# Antibody variants against a metal ABC transporter ATPase

The surface this antibody covers is mostly beta strand, edged by loops, with small hydrophobic side chains lying among acidic and other polar ones. It belongs to a metal ABC transporter ATPase from Burkholderiaceae. Every structure and every shift in binding described here is computed, not measured.

Target sequence: MGIDMQIVYLGFAGSAQIESEAAAQLVRLERFGRAISGCHLAIEVIHARASKDLPEARRAVPDTALNRTVFDARLDLVLRSGELVPLEHRQGPDPDDVIRAAFDAAERLLQQGVTRN

Starting antibody Fv: VH: QITLKESGPTLVKPTQTLTLTCTFSGFSLSIRGAGVSWIRQPPGKALEWLASIYYNDGTYNNPSLKSRLTVTKDTSKNQVVLTMTNMDPVDTATYYCARTYYSSSYLVGGAVWGQGTLVTVSS VL: DIQMTQSPSSLSTSVGDRVTITCRASQGFSKLPAWYQQKPGKAPKLLIYATYFLKSGVASRFSGSGSGTDFTFTISSLQPEDVATYFCQQLSSNQYTFGQGTKLEIK

Co-folded model of the target and the binder:
């Protein structure tokens, strides 16, 4: 049975690289196709704000440090019952890493059984 | 395969207390993030959220009605109970219970709904 | 106090037309909203959650978009079975708020 994936990009247009990573990570979940019918992945760009409270102590902050991009990945599993199972979000500077971390969490949950007391 | 069903009186006199029970299956309120909400709809009017209860005993009442509402749960019986005091004819509505999802970025107040029960308040 | 304004309140159009319904919050502090369909005598049915995601089994002609205080629900090509009332829903300040509804009819 196939697992359907929906991907949403917030704050950017996405990329072929990110879609390729998400598709590769979905393969890890295919063995759980009797438990889940799909997953929903939201990837958001969050820009770090430059601190304006530093000028007296430090006059220069490298431009790369002030404008670092942070990606937030959130993955929901869709059970065959239709139940949504939202996972904790993952954040980091590398979108492939945060996607992989989200799928790591999904795989751990599915290995333990989806419904827990 | 998630189902919810409302049960309780369908006719209540003004000033009386309404007690409705939501019995559900296909999920447990012990699951992290699990919630059940009560929503009502007066005939021909918009939906109005009443109260929600979550897996961690968090409860939230509509502030316009908060002194009238109590929501409790019995996780072992898969039940949630709404109590609403001092009923008035304007409270005549269909009352629904619904599976609620809450996360850091979104809320679904009713992912799956019961069929609803019409409660008429009249003397 | 946070208010939701859904527009239009009613809409009559033809099969195959594109339908757009908007939902505006008085303040932009809600979580991402959901969209519901309700047919007469039935409970509401979730179509879209977190602004964008279709619930399993929902037709791809339905979509959602928006950010901040302004959110849009679209039916790309209206079908006869889409005649219903549509509601948005959002959370702000621990209050669930539903829009007043949009009654959709076919000419």
């Amino acid at each position: 049975m196939g697992i359907d994936m929906q991907i949403v990009y917030l704050g950017f247009a996405g990329s072929a690289q990110i879609e390729s990573e998400a598709a590769a990570q979905l393969v890890r979940l295919e063995r759980f196709g009797r438990a889940i019918s799909g997953c929903h992945l939201a990837i958001e760009v969050i820009h770090a704000r430059a601190s304006k409270d530093l000028p007296e102590a430090r006059r220069a902050v490298p431009d790369t440090a002030l404008n670092r991009t942070v990606f937030d990945a959130r993955l929901d599993l869709v059970l065959r019952s239709g139940e949504l199972v939202p996972l904790e979000h993952r954040q980091g500077p590398d979108p492939d890493d945060v996607i992989r971390a989200a799928f790591d969490a999904a795989e751990r949950l599915l290995q333990q059984g989806v419904t827990r007391n | 395969q998630i189902t919810l069903k409302e049960s309780g009186p369908t006719l209540v006199k003004p000033t009386q207390t309404l007690t409705l029970t939501c019995t559900f299956s296909g999920f447990s309120l012990s699951i992290r993030g699990a919630g059940v909400s009560w929503i009502r709809q007066p005939p021909g009017k918009a939906l109005e959220w009443l109260a929600s209860i979550y897996y961690n005993d968090g409860t939230y009442n509509n502030p316009s009605l908060k002194s009238r509402l109590t929501v409790t749960k019995d996780t072992s019986k898969n039940q949630v109970v709404l109590t609403m005091t001092n009923m008035d004819p304007v409270d005549t509505a269909t009352y629904y219970c619904a599976r609620t999802y809450y996360s850091s970025s979104y809320l679904v107040g009713g992912a799956v709904w019961g069929q609803g029960t019409l409660v008429t308040v009249s003397s | 106090d946070i208010q939701m304004t859904q527009s239009p309140s009613s809409l009559s159009t033809s099969v195959g037309d594109r339908v757009t319904i908007t939902c505006r919050a008085s303040q932009g502090f809600s979580k991402l909203p959901a969209w519901y369909q309700q047919k007469p005598g039935k409970a509401p049915k979730l179509l879209i959650y977190a602004t964008y995601f279709l619930k399993s089994g929902v037709a791809s002609r339905f979509s959602g978009s928006g950010s901040g205080t302004d959110f849009t629900f679209t039916i790309s090509s209206l079908q006869p079975e889409d005649v219903a009332t549509y509601f948005c829903q959002q959370l702000s300040s621990n209050q669930y708020t539903f829009g007043q509804g949009t009654k959709l009819e076919i000419k």

H: marks heavy-chain residues and L: marks light-chain residues, numbered sequentially along each chain. Residues without a prefix belong to the target. Each trial modifies the template, meaning the best design so far, and is compared with it.

Trial 1. L:Y52, in CDR-L2, rests against the target's V8 and L10. What happens when L:Y52V replaces its ring with a small branched side chain? Result: The variant scores below the template and is set aside. Its modelled pose is unreliable, but valine is plausibly too short to cover this hydrophobic pair.

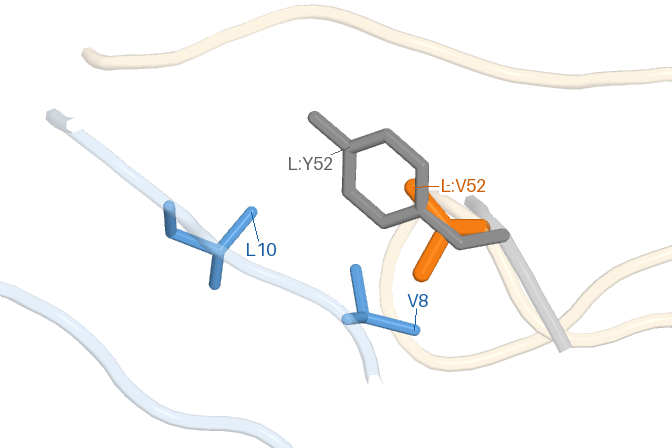
L:Y52V beside V8 and L10, with the old side chain gray, the new one orange and target residues blue. Here and below, any dashes link polar atoms that lie close in one sampled model; the description keeps to bonds found in a majority of the models.

Trial 2. H:Y101, in CDR-H3, lies against E83 and L84, hydrogen bonding to E83 and to the backbone of L84. How does H:Y101R fare? Result: Predicted affinity is far lower, and the template stays. No dependable pose emerges. Arginine could in principle pair with E83, but it probably cannot reproduce tyrosine's combination of flat packing and hydrogen bonds.

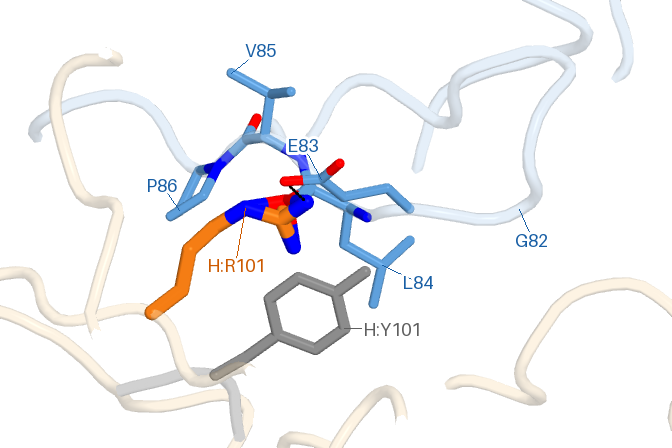
H:Y101R with the target stretch from G82 to P86.

Trial 3. H:R99, in CDR-H3, forms a salt bridge with E83, while L:F53, in CDR-L2, sits on Q6, V8, H40, L41 and A42. What do H:R99G and L:F53Y do together? Result: The pair scores far below the template and is dropped. The new contacts are uncertain. Glycine gives up the charge and tyrosine adds a polar hydroxyl, and this trial cannot separate their effects.

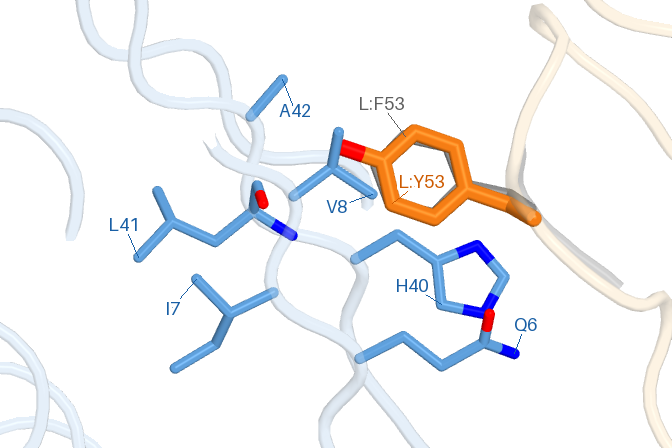
L:F53Y, laid onto the template's pose, near Q6, V8, H40, L41 and A42.

Trial 4. H:I31, in CDR-H1, touches T115 in a target loop, and H:Y101 hydrogen bonds to E83 and the L84 backbone. What follows from H:I31T with H:Y101F? Result: Predicted affinity is much lower, so neither is kept. There is no trustworthy pose. Losing the tyrosine hydroxyl is a plausible cause, though the smaller, more polar threonine may also contribute.

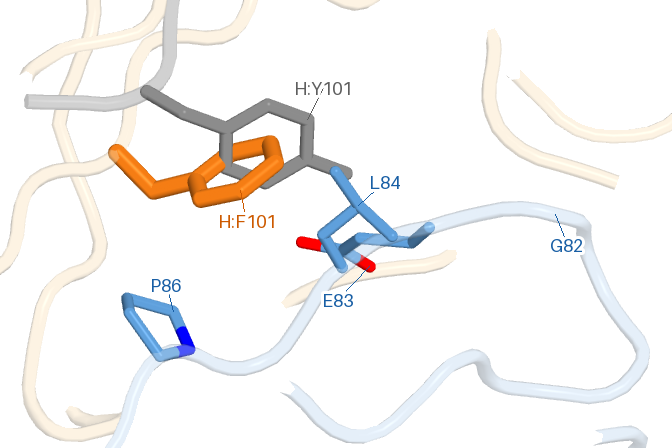
H:Y101F beside G82, E83, L84 and P86.

Trial 5. L:F53 covers the strand patch around V8, H40 and A42. What does L:F53Y do alone? Result: It scores far below the template, which stands. The model cannot place this variant reliably, but the only addition is a hydroxyl, which may be crowded or buried without a partner. This change could suffice to explain trial 3, leaving the cost of H:R99G unknown.

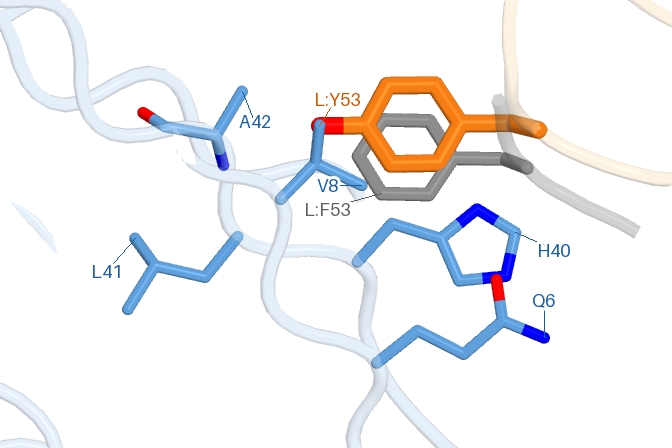
L:F53Y among Q6, V8, H40, L41 and A42.

Trial 6. L:L54, in CDR-L2, hydrogen bonds to Q6 through its backbone. Does the side-chain change L:L54R matter? Result: Predicted affinity is higher, and the variant becomes the template. The backbone bond persists, and over in CDR-H3, H:S103 now touches P86. The arginine gains no target contact of its own, so the contacts do not clearly explain the improvement.

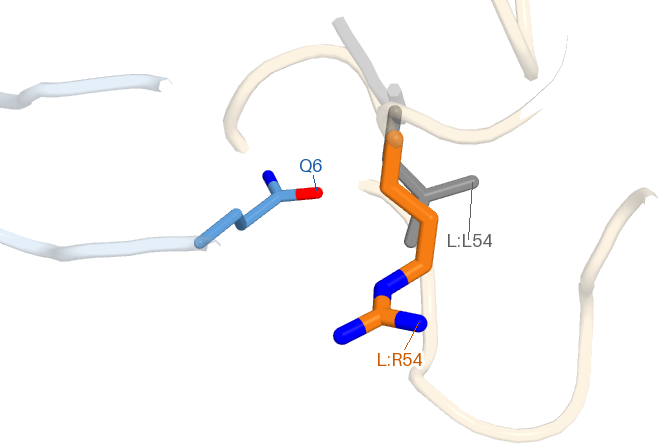
L:L54R next to Q6.

Trial 7. The framework residue L:Y49 hydrogen bonds to H40 and D76 and leans on H40 and L84. How does L:Y49R compare? Result: This variant scores far below the template and is discarded. Its placement is uncertain. Although D76 offers an opposite charge, a charged group may be poorly suited to the space against H40 and L84.

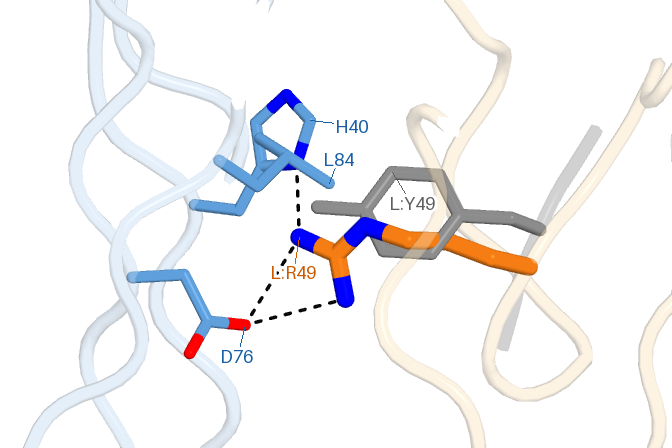
L:Y49R with H40, D76 and L84.

Trial 8. H:Y101 both packs against and hydrogen bonds to the E83–L84 stretch. What does a neutral amide do there, in H:Y101Q? Result: Predicted affinity is far lower, and tyrosine stays. No clear pose is found. Glutamine can form hydrogen bonds, but probably lacks the reach and broad surface this position needs.

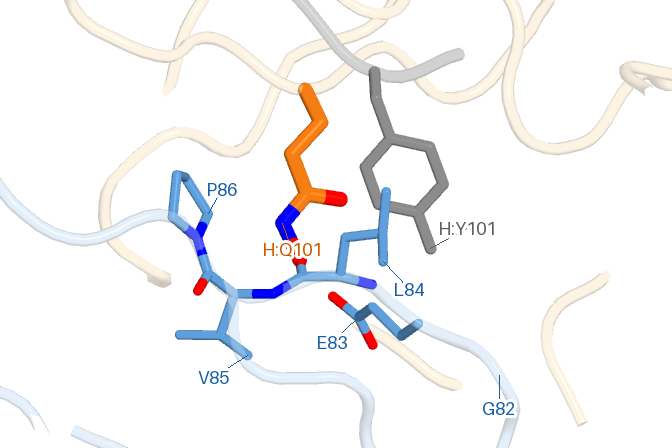
H:Y101Q alongside target residues G82 to P86.

Trial 9. H:Y106, in CDR-H3, presses against D76 and hydrogen bonds to it. What is the effect of H:Y106Q? Result: The change scores far below the template and is not kept. With the pose unresolved, one inference is that the rigid ring supplies packing while holding its hydroxyl where the shorter glutamine cannot reach.

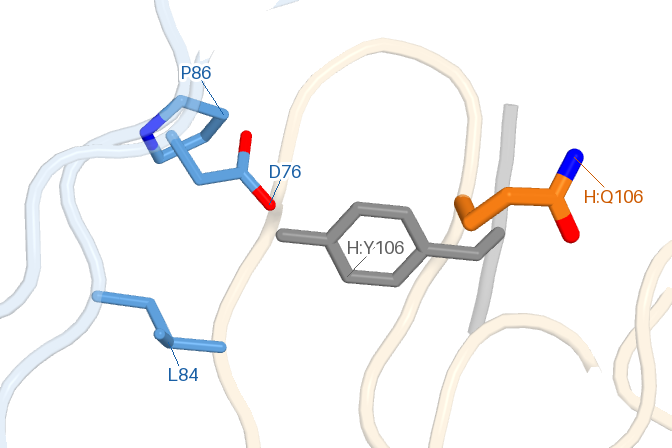
H:Y106Q, laid onto the template's pose, with D76, L84 and P86.

Trial 10. H:Y101 contacts acidic E83 as well as L84. How does a flexible, positive side chain perform in H:Y101K? Result: Predicted affinity is much lower, leaving the template in place. The complex is not modelled reliably. As with arginine and glutamine, a polar tip seems to be no substitute for the tyrosine ring and hydroxyl.

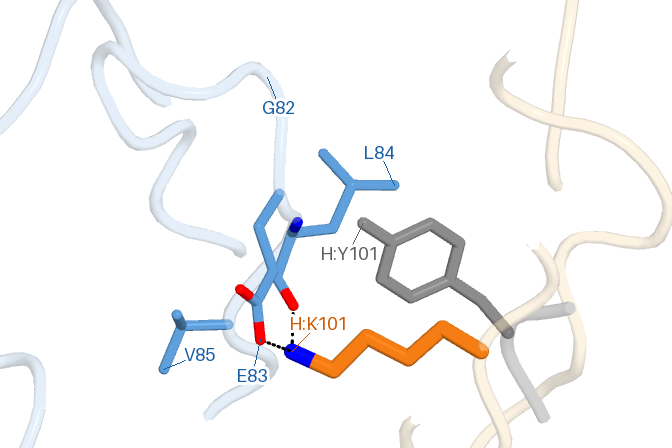
H:Y101K near G82, E83, L84 and V85.

Trial 11. H:A111, in CDR-H3, has no consistent target contact, whereas L:Y49 engages H40, D76 and L84. What comes of combining H:A111Y and L:Y49M? Result: The pair scores above the template, and both are carried forward. H:Y111 lies against G82 and L84 and hydrogen bonds to the G82 backbone. L:M49 still touches L84 but loses the hydrogen bonds, while H:S105 gains one to D76 and H:Y106 gains one to H40. Some packing by H:Y101 and L:F53 is lost. Fuller coverage of L84 may explain the gain, but neither change is tested alone.

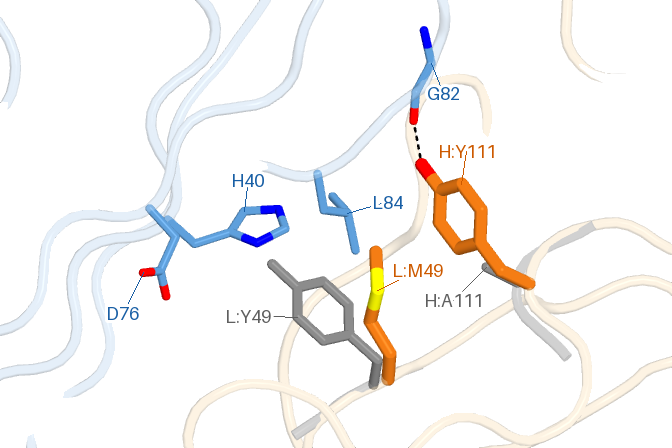
L:Y49M and H:A111Y with H40, D76, G82 and L84.

Trial 12. H:S105, in CDR-H3, now hydrogen bonds to D76. What happens when H:S105N lengthens it? Result: Predicted affinity is lower, so serine remains. Asparagine hydrogen bonds to D76 and H89 and touches R74 and D76, but neighbouring H:Y106 loses contact with P86. The larger residue may disturb the loop by more than its added contacts repay.

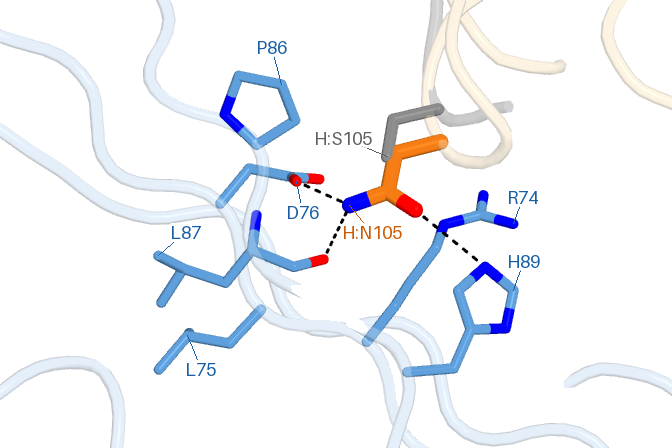
H:S105N among R74, D76, P86 and H89.

Trial 13. H:F27, in CDR-H1, rests against E83. How does the smaller side chain of H:F27L fare? Result: It scores above the template and replaces it. Leucine only grazes E83, but the H:S28 backbone now hydrogen bonds to that residue, and H:I31 reaches E83 and V114. Meanwhile H:S105 loses its bond to D76, and H:Y106 lets go of H40. Removing bulk may allow CDR-H1 to settle more closely on the target.

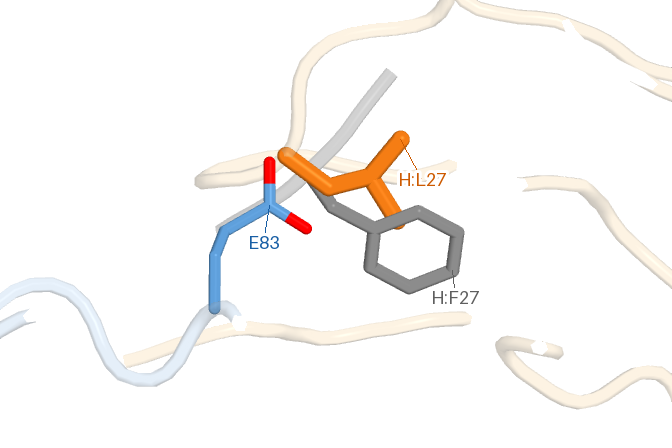
H:F27L beside E83.

Trial 14. In the current template, H:Y111 lies against L84. What does H:Y111T do? Result: Predicted affinity is far lower, and tyrosine is retained. The pose is uncertain, but threonine is probably too short to cover L84. This supports a role for H:Y111 in trial 11 without settling what L:Y49M contributes.

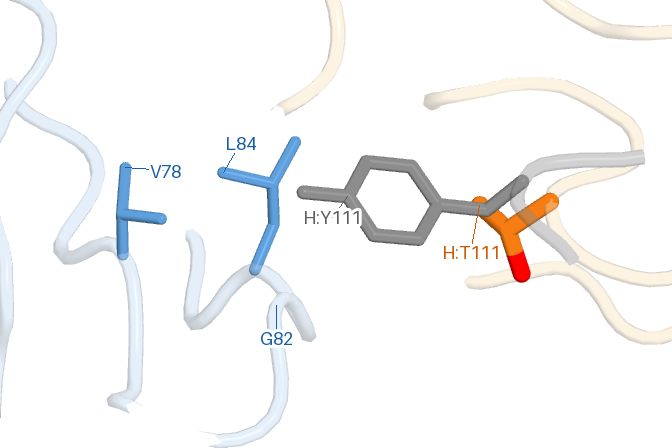
H:Y111T with V78, G82 and L84.

The best design overall is the one from trial 13, carrying L:L54R, L:Y49M, H:A111Y and H:F27L. Its predicted affinity is far higher than that of the starting design, and its interface is modelled with confidence.

Final design: VH: QITLKESGPTLVKPTQTLTLTCTFSGLSLSIRGAGVSWIRQPPGKALEWLASIYYNDGTYNNPSLKSRLTVTKDTSKNQVVLTMTNMDPVDTATYYCARTYYSSSYLVGGYVWGQGTLVTVSS VL: DIQMTQSPSSLSTSVGDRVTITCRASQGFSKLPAWYQQKPGKAPKLLIMATYFRKSGVASRFSGSGSGTDFTFTISSLQPEDVATYFCQQLSSNQYTFGQGTKLEIK

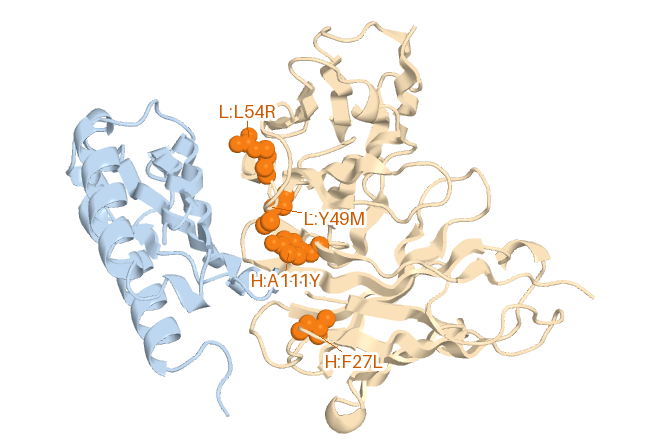
The final complex, with the target pale blue, the binder pale orange and side chains that differ from the start shown as orange spheres.

What does this target want from a binder? The predictions favor tyrosines around the strand residues D76, E83 and L84: H:Y101 and H:Y106 for packing and hydrogen bonds, and H:Y111 to cover L84. They also favor aromatic rings over V8 and its neighbours, with tyrosine at L:52 and phenylalanine at L:53. Position L:49 accepts an uncharged packing residue, tyrosine or methionine, the latter tested only alongside H:Y111. Arginine is preferred at L:54, leucine at H:27 and serine at H:105. H:R99 keeps its salt bridge to E83, though its contribution is never isolated.

The predictions argue against shrinking L:Y52 or H:Y111, trading H:Y101 or H:Y106 for glutamine, and adding a hydroxyl to L:F53. They also disfavor positive charge at H:101 or L:49, even with acidic target residues close by.